# Reshaping a Minibinder Against Endonuclease V

The starting design is a helical minibinder of 68 residues that lays its second and third helices against its target, Endonuclease V.

Target sequence: MTRINCMPVETLSDKHLLAEYKEITRPFNKVEKRIQAHTMGDVSIPEHYVLGTGHETFFFDKLHYLYVRYRDLCEELLHRGVNINVEQFDEICEWIENTFVDTPYWNYWTPRPEDMYLNMARLVKRSNFDAAKAEALN

Starting binder sequence: SEEERMERARELLEQLIEAVKKDPDSEEADSLLKKVFAAYYTLIQKNKREHAKEFREGMDEVAEIMSQ

Predicted structure:
């Protein structure tokens, strides 16, 4: 499951920060495959940031935003002392730049306050839901 | 001032923690969550890591209470 946050990376827990860092490259891989297959026209891209259906595809034409965020995630993880494979990170950044900069999908996006609030509330309330569900299964 | 904004943000966070202890699904808790986010977001824009860490620790406490 791919979760892309829009709150500043510095506000994320270690768990959420690392999870997003590991998953944020998935949209790039999916867009590359669609470009090669000439199927980007088949994608229904939501107008606004959403949770659930359309969450990942919302970013398919906002790859500049995702690239900047990917770098921000890495920087924050390094600041927190998390062991990051920097060589792999650099290789992935080079691939993203070489592959997507000249495409129509290299767009920036500025989260609205309501987008960030939606994201924050889900992270806080999701933890409560997950804990309650885990206890019920015991 | 920056100090006044920090004190207001901490006061709102304390109110949020108490509201969540009382009733995590209340309109009061939801309203306070928005206010806490707005207050800390302004502070984070000026001193990212220090204020972001404080906000993050506060949200971890809120999430812990909600998991009870």
């Amino acid at each position: 499951m791919t979760r892309i946050n829009c709150m500043p990376v510095e506000t994320l827990s270690d768990k959420h920060l690392l999870a997003e860092y590991k998953e944020i490259t998935r949209p790039f891989n999916k867009v590359e495959k669609r470009i090669q297959a000439h199927t980007m026209g088949d994608v229904s891209i939501p107008e606004h940031y959403v949770l659930g259906t359309g969450h990942e595809t919302f970013f398919f034409d906002k790859l500049h935003y995702l690239y900047v965020r990917y770098r921000d995630l890495c920087e924050e993880l390094l600041h927190r002392g998390v062991n990051i494979n920097v060589e792999q990170f650099d290789e992935i950044c080079e691939w993203i730049e070489n592959t997507f900069v000249d495409t129509p999908y290299w767009n920036y996006w500025t989260p609205r306050p309501e987008d960030m609030y939606l994201n924050m509330a889900r992270l806080v309330k999701r933890s409560n839901f997950d804990a309650a569900k885990a206890e019920a299964l015991n | 001032s920056e100090e006044e904004r920090m004190e207001r943000a901490r006061e709102l966070l304390e109110q949020l923690i108490e509201a969540v202890k009382k009733d995590p699904d209340s309109e009061e808790a939801d309203s306070l969550l928005k206010k806490v986010f707005a207050a800390y977001y302004t502070l984070i824009q000026k001193n990212k890591r220090e204020h972001a860490k404080e906000f993050r620790e506060g949200m971890d406490e809120v999430a812990e209470i909600m998991s009870q």

The core of the interface is largely hydrophobic. Binder residues L33, F37, Y41 and F55 cover a patch that includes target M7, M116, Y117 and M120, while binder V62 and M66 rest against target V124. Charged groups surround this core. Binder D30 forms a salt bridge with target K125, binder K48 with target E10, and binder R49 with target E75 and E76. Binder R56 hydrogen-bonds to the backbone of target E10.

All structures and binding outcomes here come from computation, not experiment. Each trial mutates the best design so far, called the reference, and only a predicted improvement is carried forward.

## Trial 1: D30V+K34I+F55V+S67W

D30V+K34I+F55V+S67W is expected to weaken the complex greatly. In the reference, binder D30 pairs with target K125, binder K34 lies against target Y117, and binder F55 covers target M7, T11 and M120. Binder S67 has no lasting contact. The variant cannot be placed reliably on the target. Losing a charge and an aromatic ring plausibly contributes, but no single mutation can be blamed.

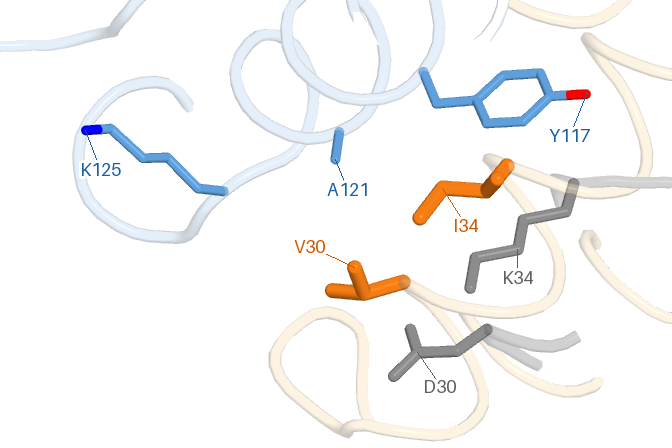
Binder mutations K34I and D30V are shown with old side chains in gray, new ones in orange, and target Y117, A121 and K125 in blue. Each close-up shows one of several predicted models, with close polar atoms joined by dashes; some don't hold up in repeat predictions, and the text doesn't count them.

## Trial 2: K34H

Should the binder carry K34H, its predicted affinity rises. Both lysine and histidine at this helix 2 position lean on target Y117. Elsewhere, binder F37 gains contact with target P113, and binder Y41 leaves target P8. A compact ring may suit the neighboring tyrosine in this particular design, although the contacts alone do not settle the cause. The variant becomes the reference.

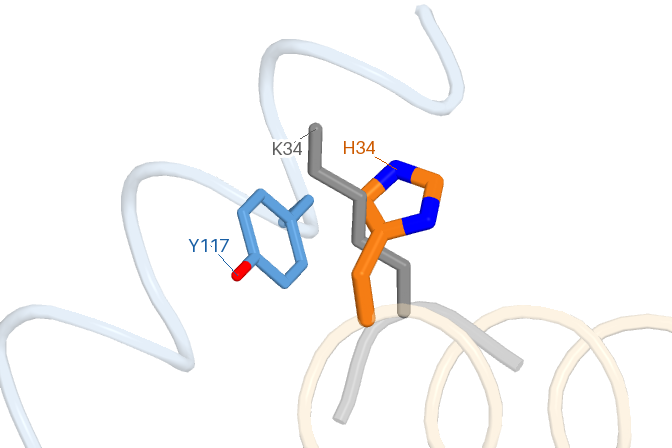
Binder mutation K34H is shown beside target Y117.

## Trial 3: M6K

Carrying M6K, the design is predicted to bind about as well as the reference. Neither methionine nor lysine at this helix 1 position keeps contact with the target, which probably explains why the added charge matters little. M6 stays.

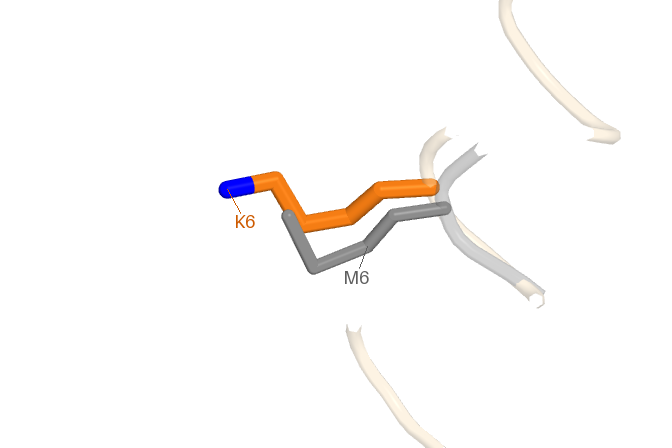
Binder mutation M6K is shown, with no target residue near enough to draw.

## Trial 4: M66S

With M66S in place, the target is predicted to be engaged less well than by the reference. Binder M66, near the end of helix 3, reaches target V124 and K125. Serine keeps neither contact. Its short, polar side chain seems unable to replace the nonpolar surface that methionine offers to valine and to the hydrocarbon stem of lysine.

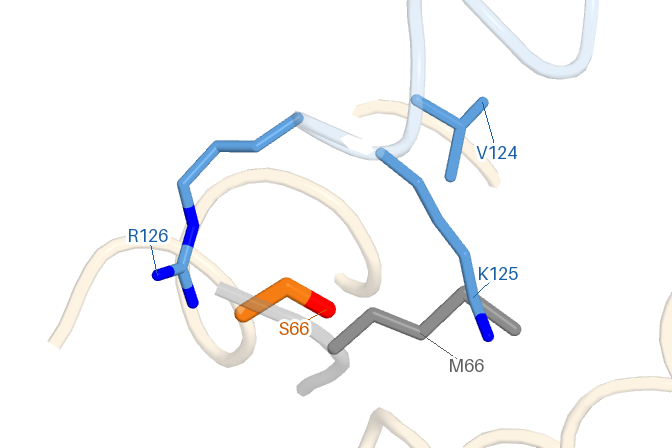
Binder mutation M66S appears with target V124, K125 and R126.

## Trial 5: M66R

The M66R variant is expected to bind less tightly than the reference. Where methionine sits against target V124 and K125, arginine only grazes these residues and target R126. Binder A63 also loses contact with target V124. Length alone therefore seems insufficient, and a positive charge is probably unwelcome beside the target's lysine and arginine.

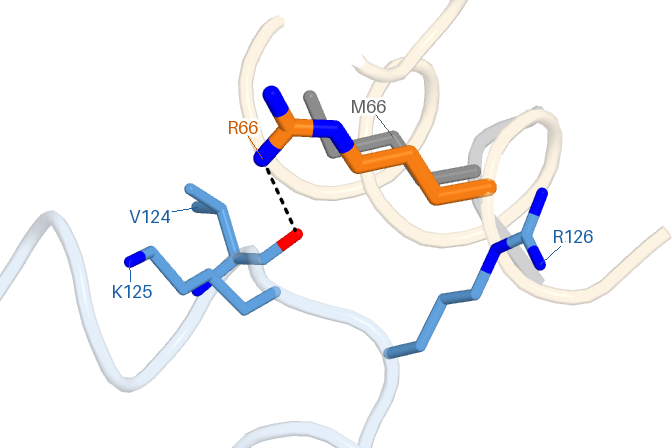
Binder mutation M66R appears with target V124, K125 and R126.

## Trial 6: Y41F

Y41F is expected to leave the strength of the complex about unchanged. On helix 2, the tyrosine meets target P113 and M116, whereas phenylalanine meets target P8 and M116. Binder F37 also loses its contact with target P113. Either ring covers the target methionine, suggesting that the hydroxyl is dispensable. The reference keeps Y41.

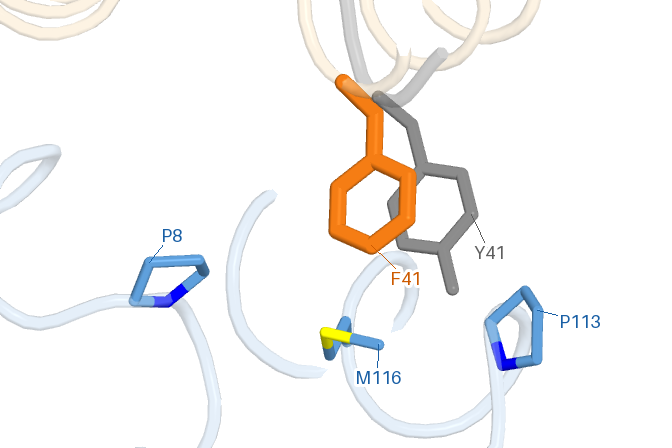
Binder mutation Y41F is drawn with target P8, P113 and M116.

## Trial 7: L33S+Y41V+R56Q+M66I

Should the binder carry L33S+Y41V+R56Q+M66I, its computed affinity falls sharply. All the replaced residues serve the reference interface. Binder L33 touches target M120 and A121, binder Y41 touches target P113 and M116, and binder M66 touches target V124 and K125. Binder R56 bonds to the backbone of target E10 and lies along target T11, L12, S13 and R80. No dependable bound arrangement emerges for the variant, and the loss cannot be divided among the mutations.

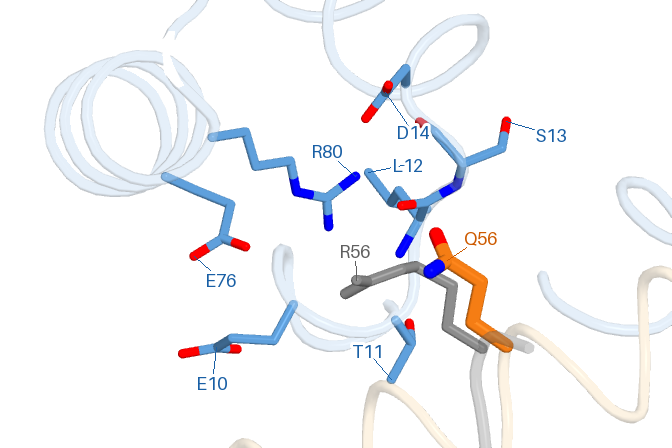
Binder mutation R56Q is shown with target E10 through D14, E76 and R80.

## Trial 8: L33D+Y41I+F55W+R56Q

Carrying L33D+Y41I+F55W+R56Q, the design is predicted to be a far weaker binder than the reference. The mutations put a charge where leucine meets target M120, remove a ring from target M116, and enlarge the ring facing target M7 and T11. Glutamine would relieve the like-charge pairing of binder R56 with target R80, but might forfeit the backbone hydrogen bond. The variant's position on the target is too uncertain to check these possibilities.

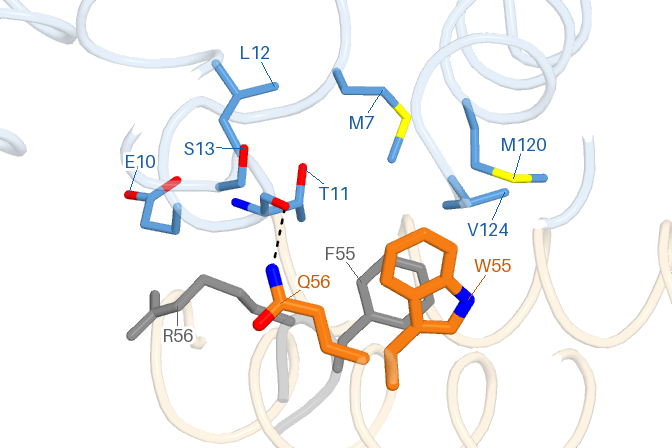
Binder mutations R56Q and F55W are shown with target M7, E10 through S13, M120 and V124.

## Trial 9: D60Q

With D60Q in place, the modelled binder engages the target about as well as the reference does. Aspartate on helix 3 only brushes target S13, and the longer glutamine settles against it. Meanwhile, binder L33 loses contact with target A121. These changes may offset each other, or both may be minor. D60 stays.

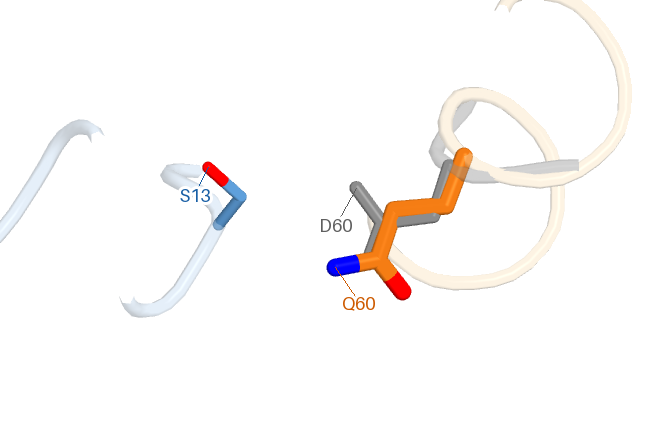
Binder mutation D60Q is drawn beside target S13.

## Trial 10: E14P+K35Q+T42P+Q45T

The E14P+K35Q+T42P+Q45T variant is predicted to bind more tightly than the reference. Binder position 14 lies in helix 1 and the others in helix 2, and none has a persistent target contact beforehand. Afterward, only binder T45 does, resting on target M116. Elsewhere, binder R49 loses a hydrogen bond to target H79.

Threonine may extend the hydrophobic interface, and the prolines, which usually bend or destabilize helices, may alter the binder's shape. No mutation is tested alone, so the credit belongs to the set. All four enter the new reference.

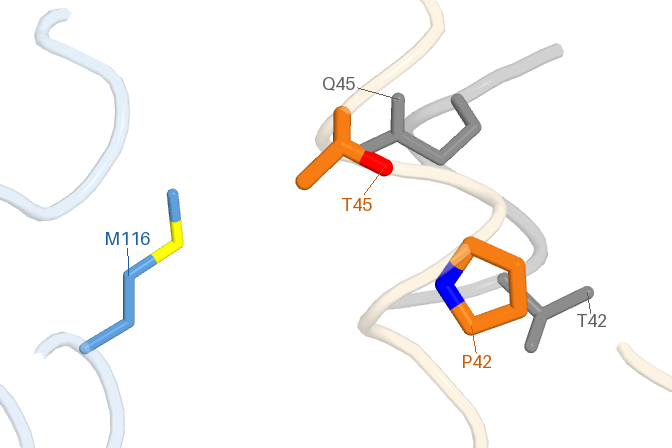
Binder mutations Q45T and T42P appear with target M116.

## Trial 11: E18A

E18A is expected to leave the complex about as strong as before. Neither glutamate nor alanine at this helix 1 position holds a contact with the target, so the interface has little to gain or lose. E18 stays.

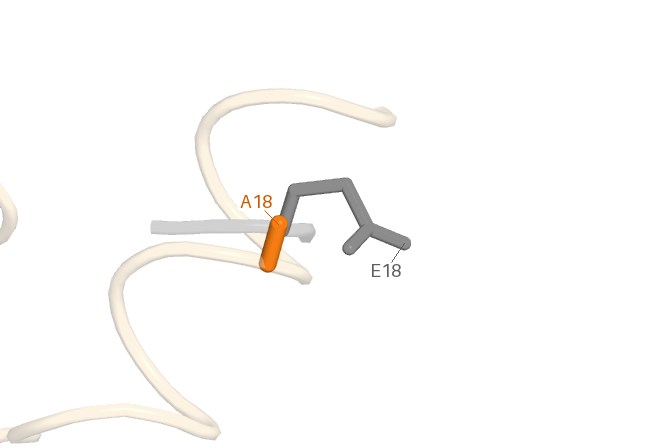
Binder mutation E18A is shown, with no target residue within drawing distance.

## Trial 12: L33V

Should the binder carry L33V, its predicted affinity drops steeply. Leucine on helix 2 spans target M120 and A121, but valine reaches only M120. Binder T45 also loses target M116, and binder M66 loses target V124. Although the mutation looks conservative, valine is shorter, branches nearer the backbone and is less suited to helices. These differences may disturb the seating of the whole binder.

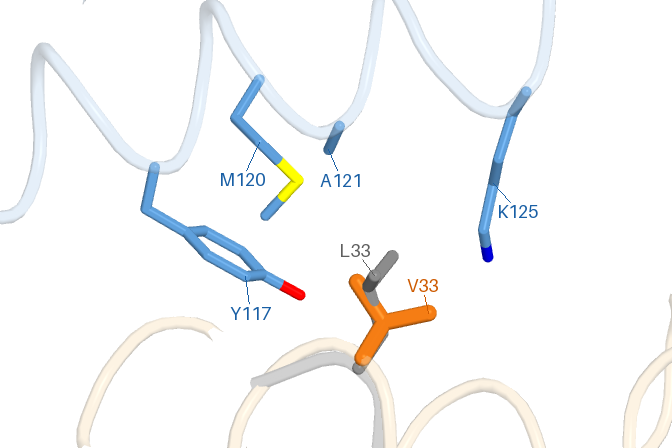
Binder mutation L33V is drawn with target Y117, M120, A121 and K125.

## Trial 13: L33D

Carrying L33D, the design is computed to be a weaker binder than the reference. Aspartate gives up target M120 and A121 and forms a salt bridge with target R126. In the shifted pose, binder P24 gains a backbone hydrogen bond to that arginine, and binder H34 and I44 reach target K133 and P8, respectively. However, binder D30 loses its bridge to target K125, and binder M66 leaves target V124. The new contacts may partly compensate, which would explain why aspartate costs less than valine.

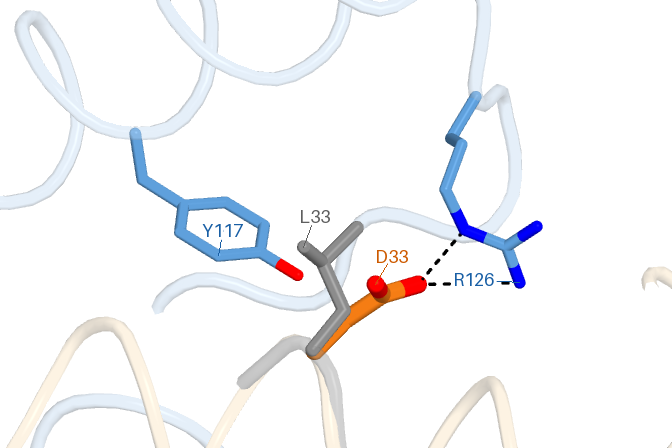
Binder mutation L33D is shown with target Y117 and R126, the old binder superimposed on the new pose.

## Trial 14: H34K

With H34K in place, the target is expected to be engaged about as well as by the reference. The restored lysine lies against target Y117, as histidine does. The advantage histidine shows in trial 2 thus appears to depend on the surrounding sequence, for reasons the contacts do not reveal. H34 stays.

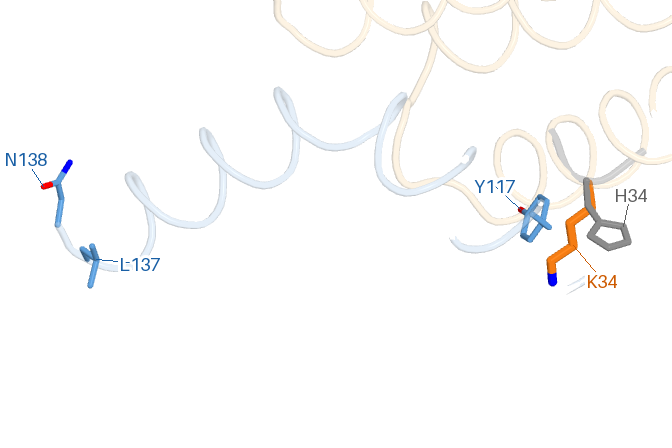
Binder mutation H34K appears with target Y117, L137 and N138.

## Trial 15: I44F

The I44F variant is predicted to bind less tightly than the reference. Isoleucine on helix 2 touches target T11, and phenylalanine adds target M7 and P8. Binder K48 gains contact with target E10, and binder R49 gains a salt bridge to target E75 and a hydrogen bond to target H79. Against these gains, binder T45 loses target M116. The contacts do not readily explain the decline, though the bulkier ring may push helix 2 out of its preferred position.

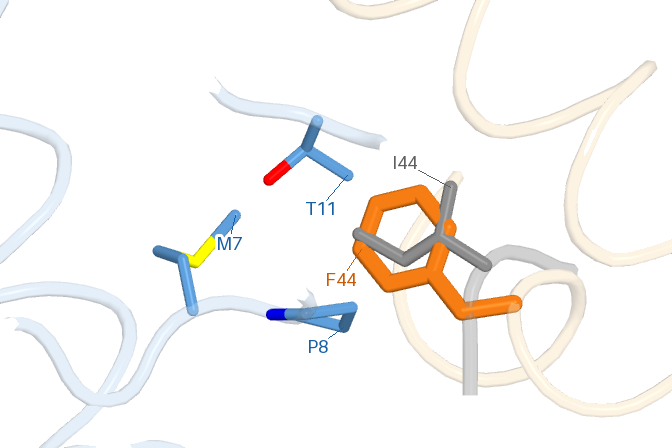
Binder mutation I44F is drawn with target M7, P8 and T11.

## Trial 16: F37L

F37L is expected to weaken the complex severely. From helix 2, phenylalanine reaches target M7, P113, M116, Y117 and M120. Leucine retains only M7 and Y117. Its neighbors find new contacts with target Y117 and P8, but binder D30, Y41 and T45 lose target K125, P113 and M116, respectively. The broad ring appears to anchor the central patch in a way the smaller side chain cannot.

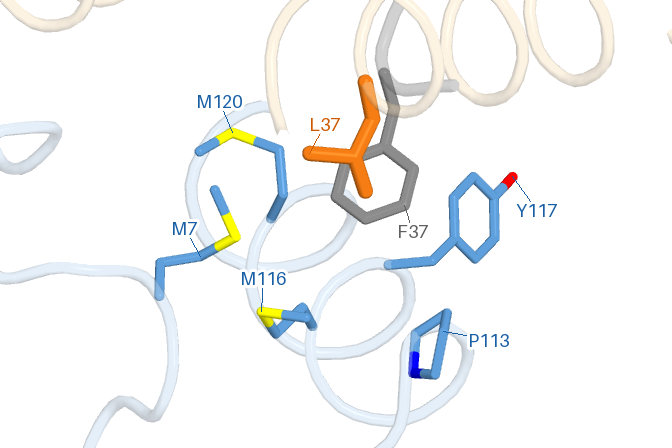
Binder mutation F37L is shown among target M7, P113, M116, Y117 and M120.

## Trial 17: D30I

Should the binder carry D30I, its modelled affinity falls far below that of the reference. Aspartate on helix 2 forms a salt bridge with target K125, whereas isoleucine merely skims target Y117. Binder I44 gains target P8, and binder T45 loses target M116. The nonpolar side chain apparently sacrifices a charge pair for very little packing.

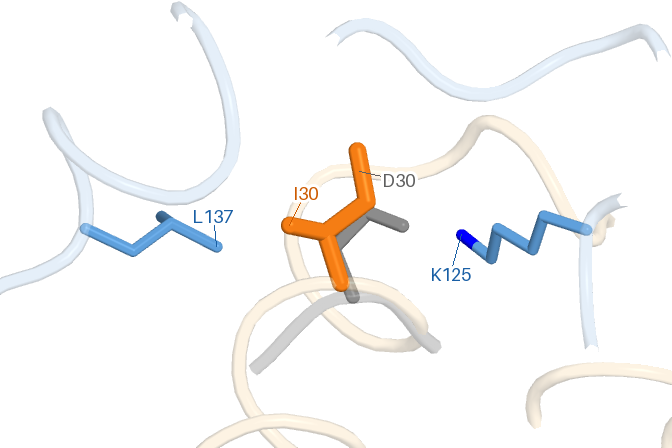
Binder mutation D30I appears with target K125 and L137.

## Trial 18: D30Q

Carrying D30Q, the design is predicted to bind more weakly than the reference. Glutamine trades the bridge to target K125 for contact with target F129. Binder L33, V62 and M66 also lose target A121, V124 and K125, respectively. A polar side chain does less harm than isoleucine, but both neutral replacements fall short, suggesting that the negative charge matters.

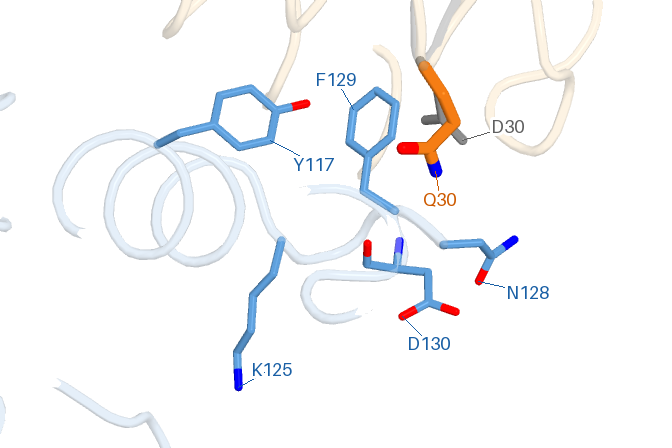
Binder mutation D30Q is drawn with target Y117, K125, N128, F129 and D130.

## The final design

The best design overall is the reference established in trial 10. It differs from the start by E14P+K34H+K35Q+T42P+Q45T and is predicted to bind far better, with a confidently modelled interface.

Final binder sequence: SEEERMERARELLPQLIEAVKKDPDSEEADSLLHQVFAAYYPLITKNKREHAKEFREGMDEVAEIMSQ

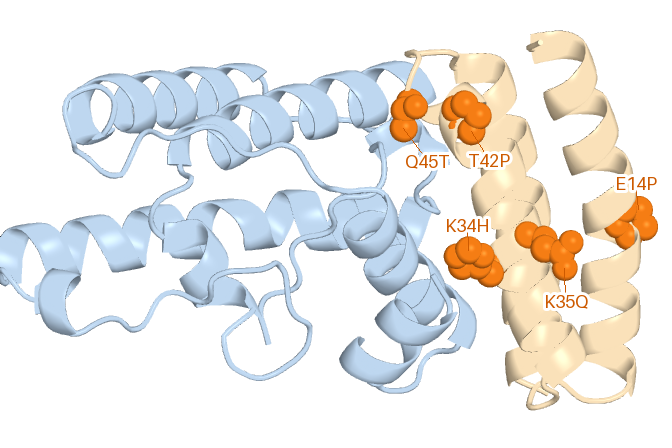
The whole final complex is shown with the target in pale blue, the binder in pale orange, and side chains that differ from the start as orange spheres.

## What the target wants from a binder

The predictions favor closely fitted hydrophobic side chains over target M7, M116, Y117 and M120. The clearest preferences are phenylalanine at binder position 37 and leucine at 33, where even modestly smaller hydrophobic residues are very costly. Binder position 41 accepts tyrosine or phenylalanine, and position 34 accepts histidine or lysine in the final design. Binder T45, F55 and R56 also sit in the interface, but they are changed only in combinations, so their individual worth remains uncertain.

Around target V124 and K125, the predictions favor aspartate at binder position 30 for its salt bridge, and a long, nonpolar methionine at 66. They disfavor neutralizing the former, placing serine or arginine at the latter, or enlarging binder I44 to phenylalanine. Single mutations away from the interface, at binder positions 6 and 18, change little. Extra contacts alone do not ensure better predicted binding, and preserving the central hydrophobic fit and its neighboring salt bridge appears to matter more.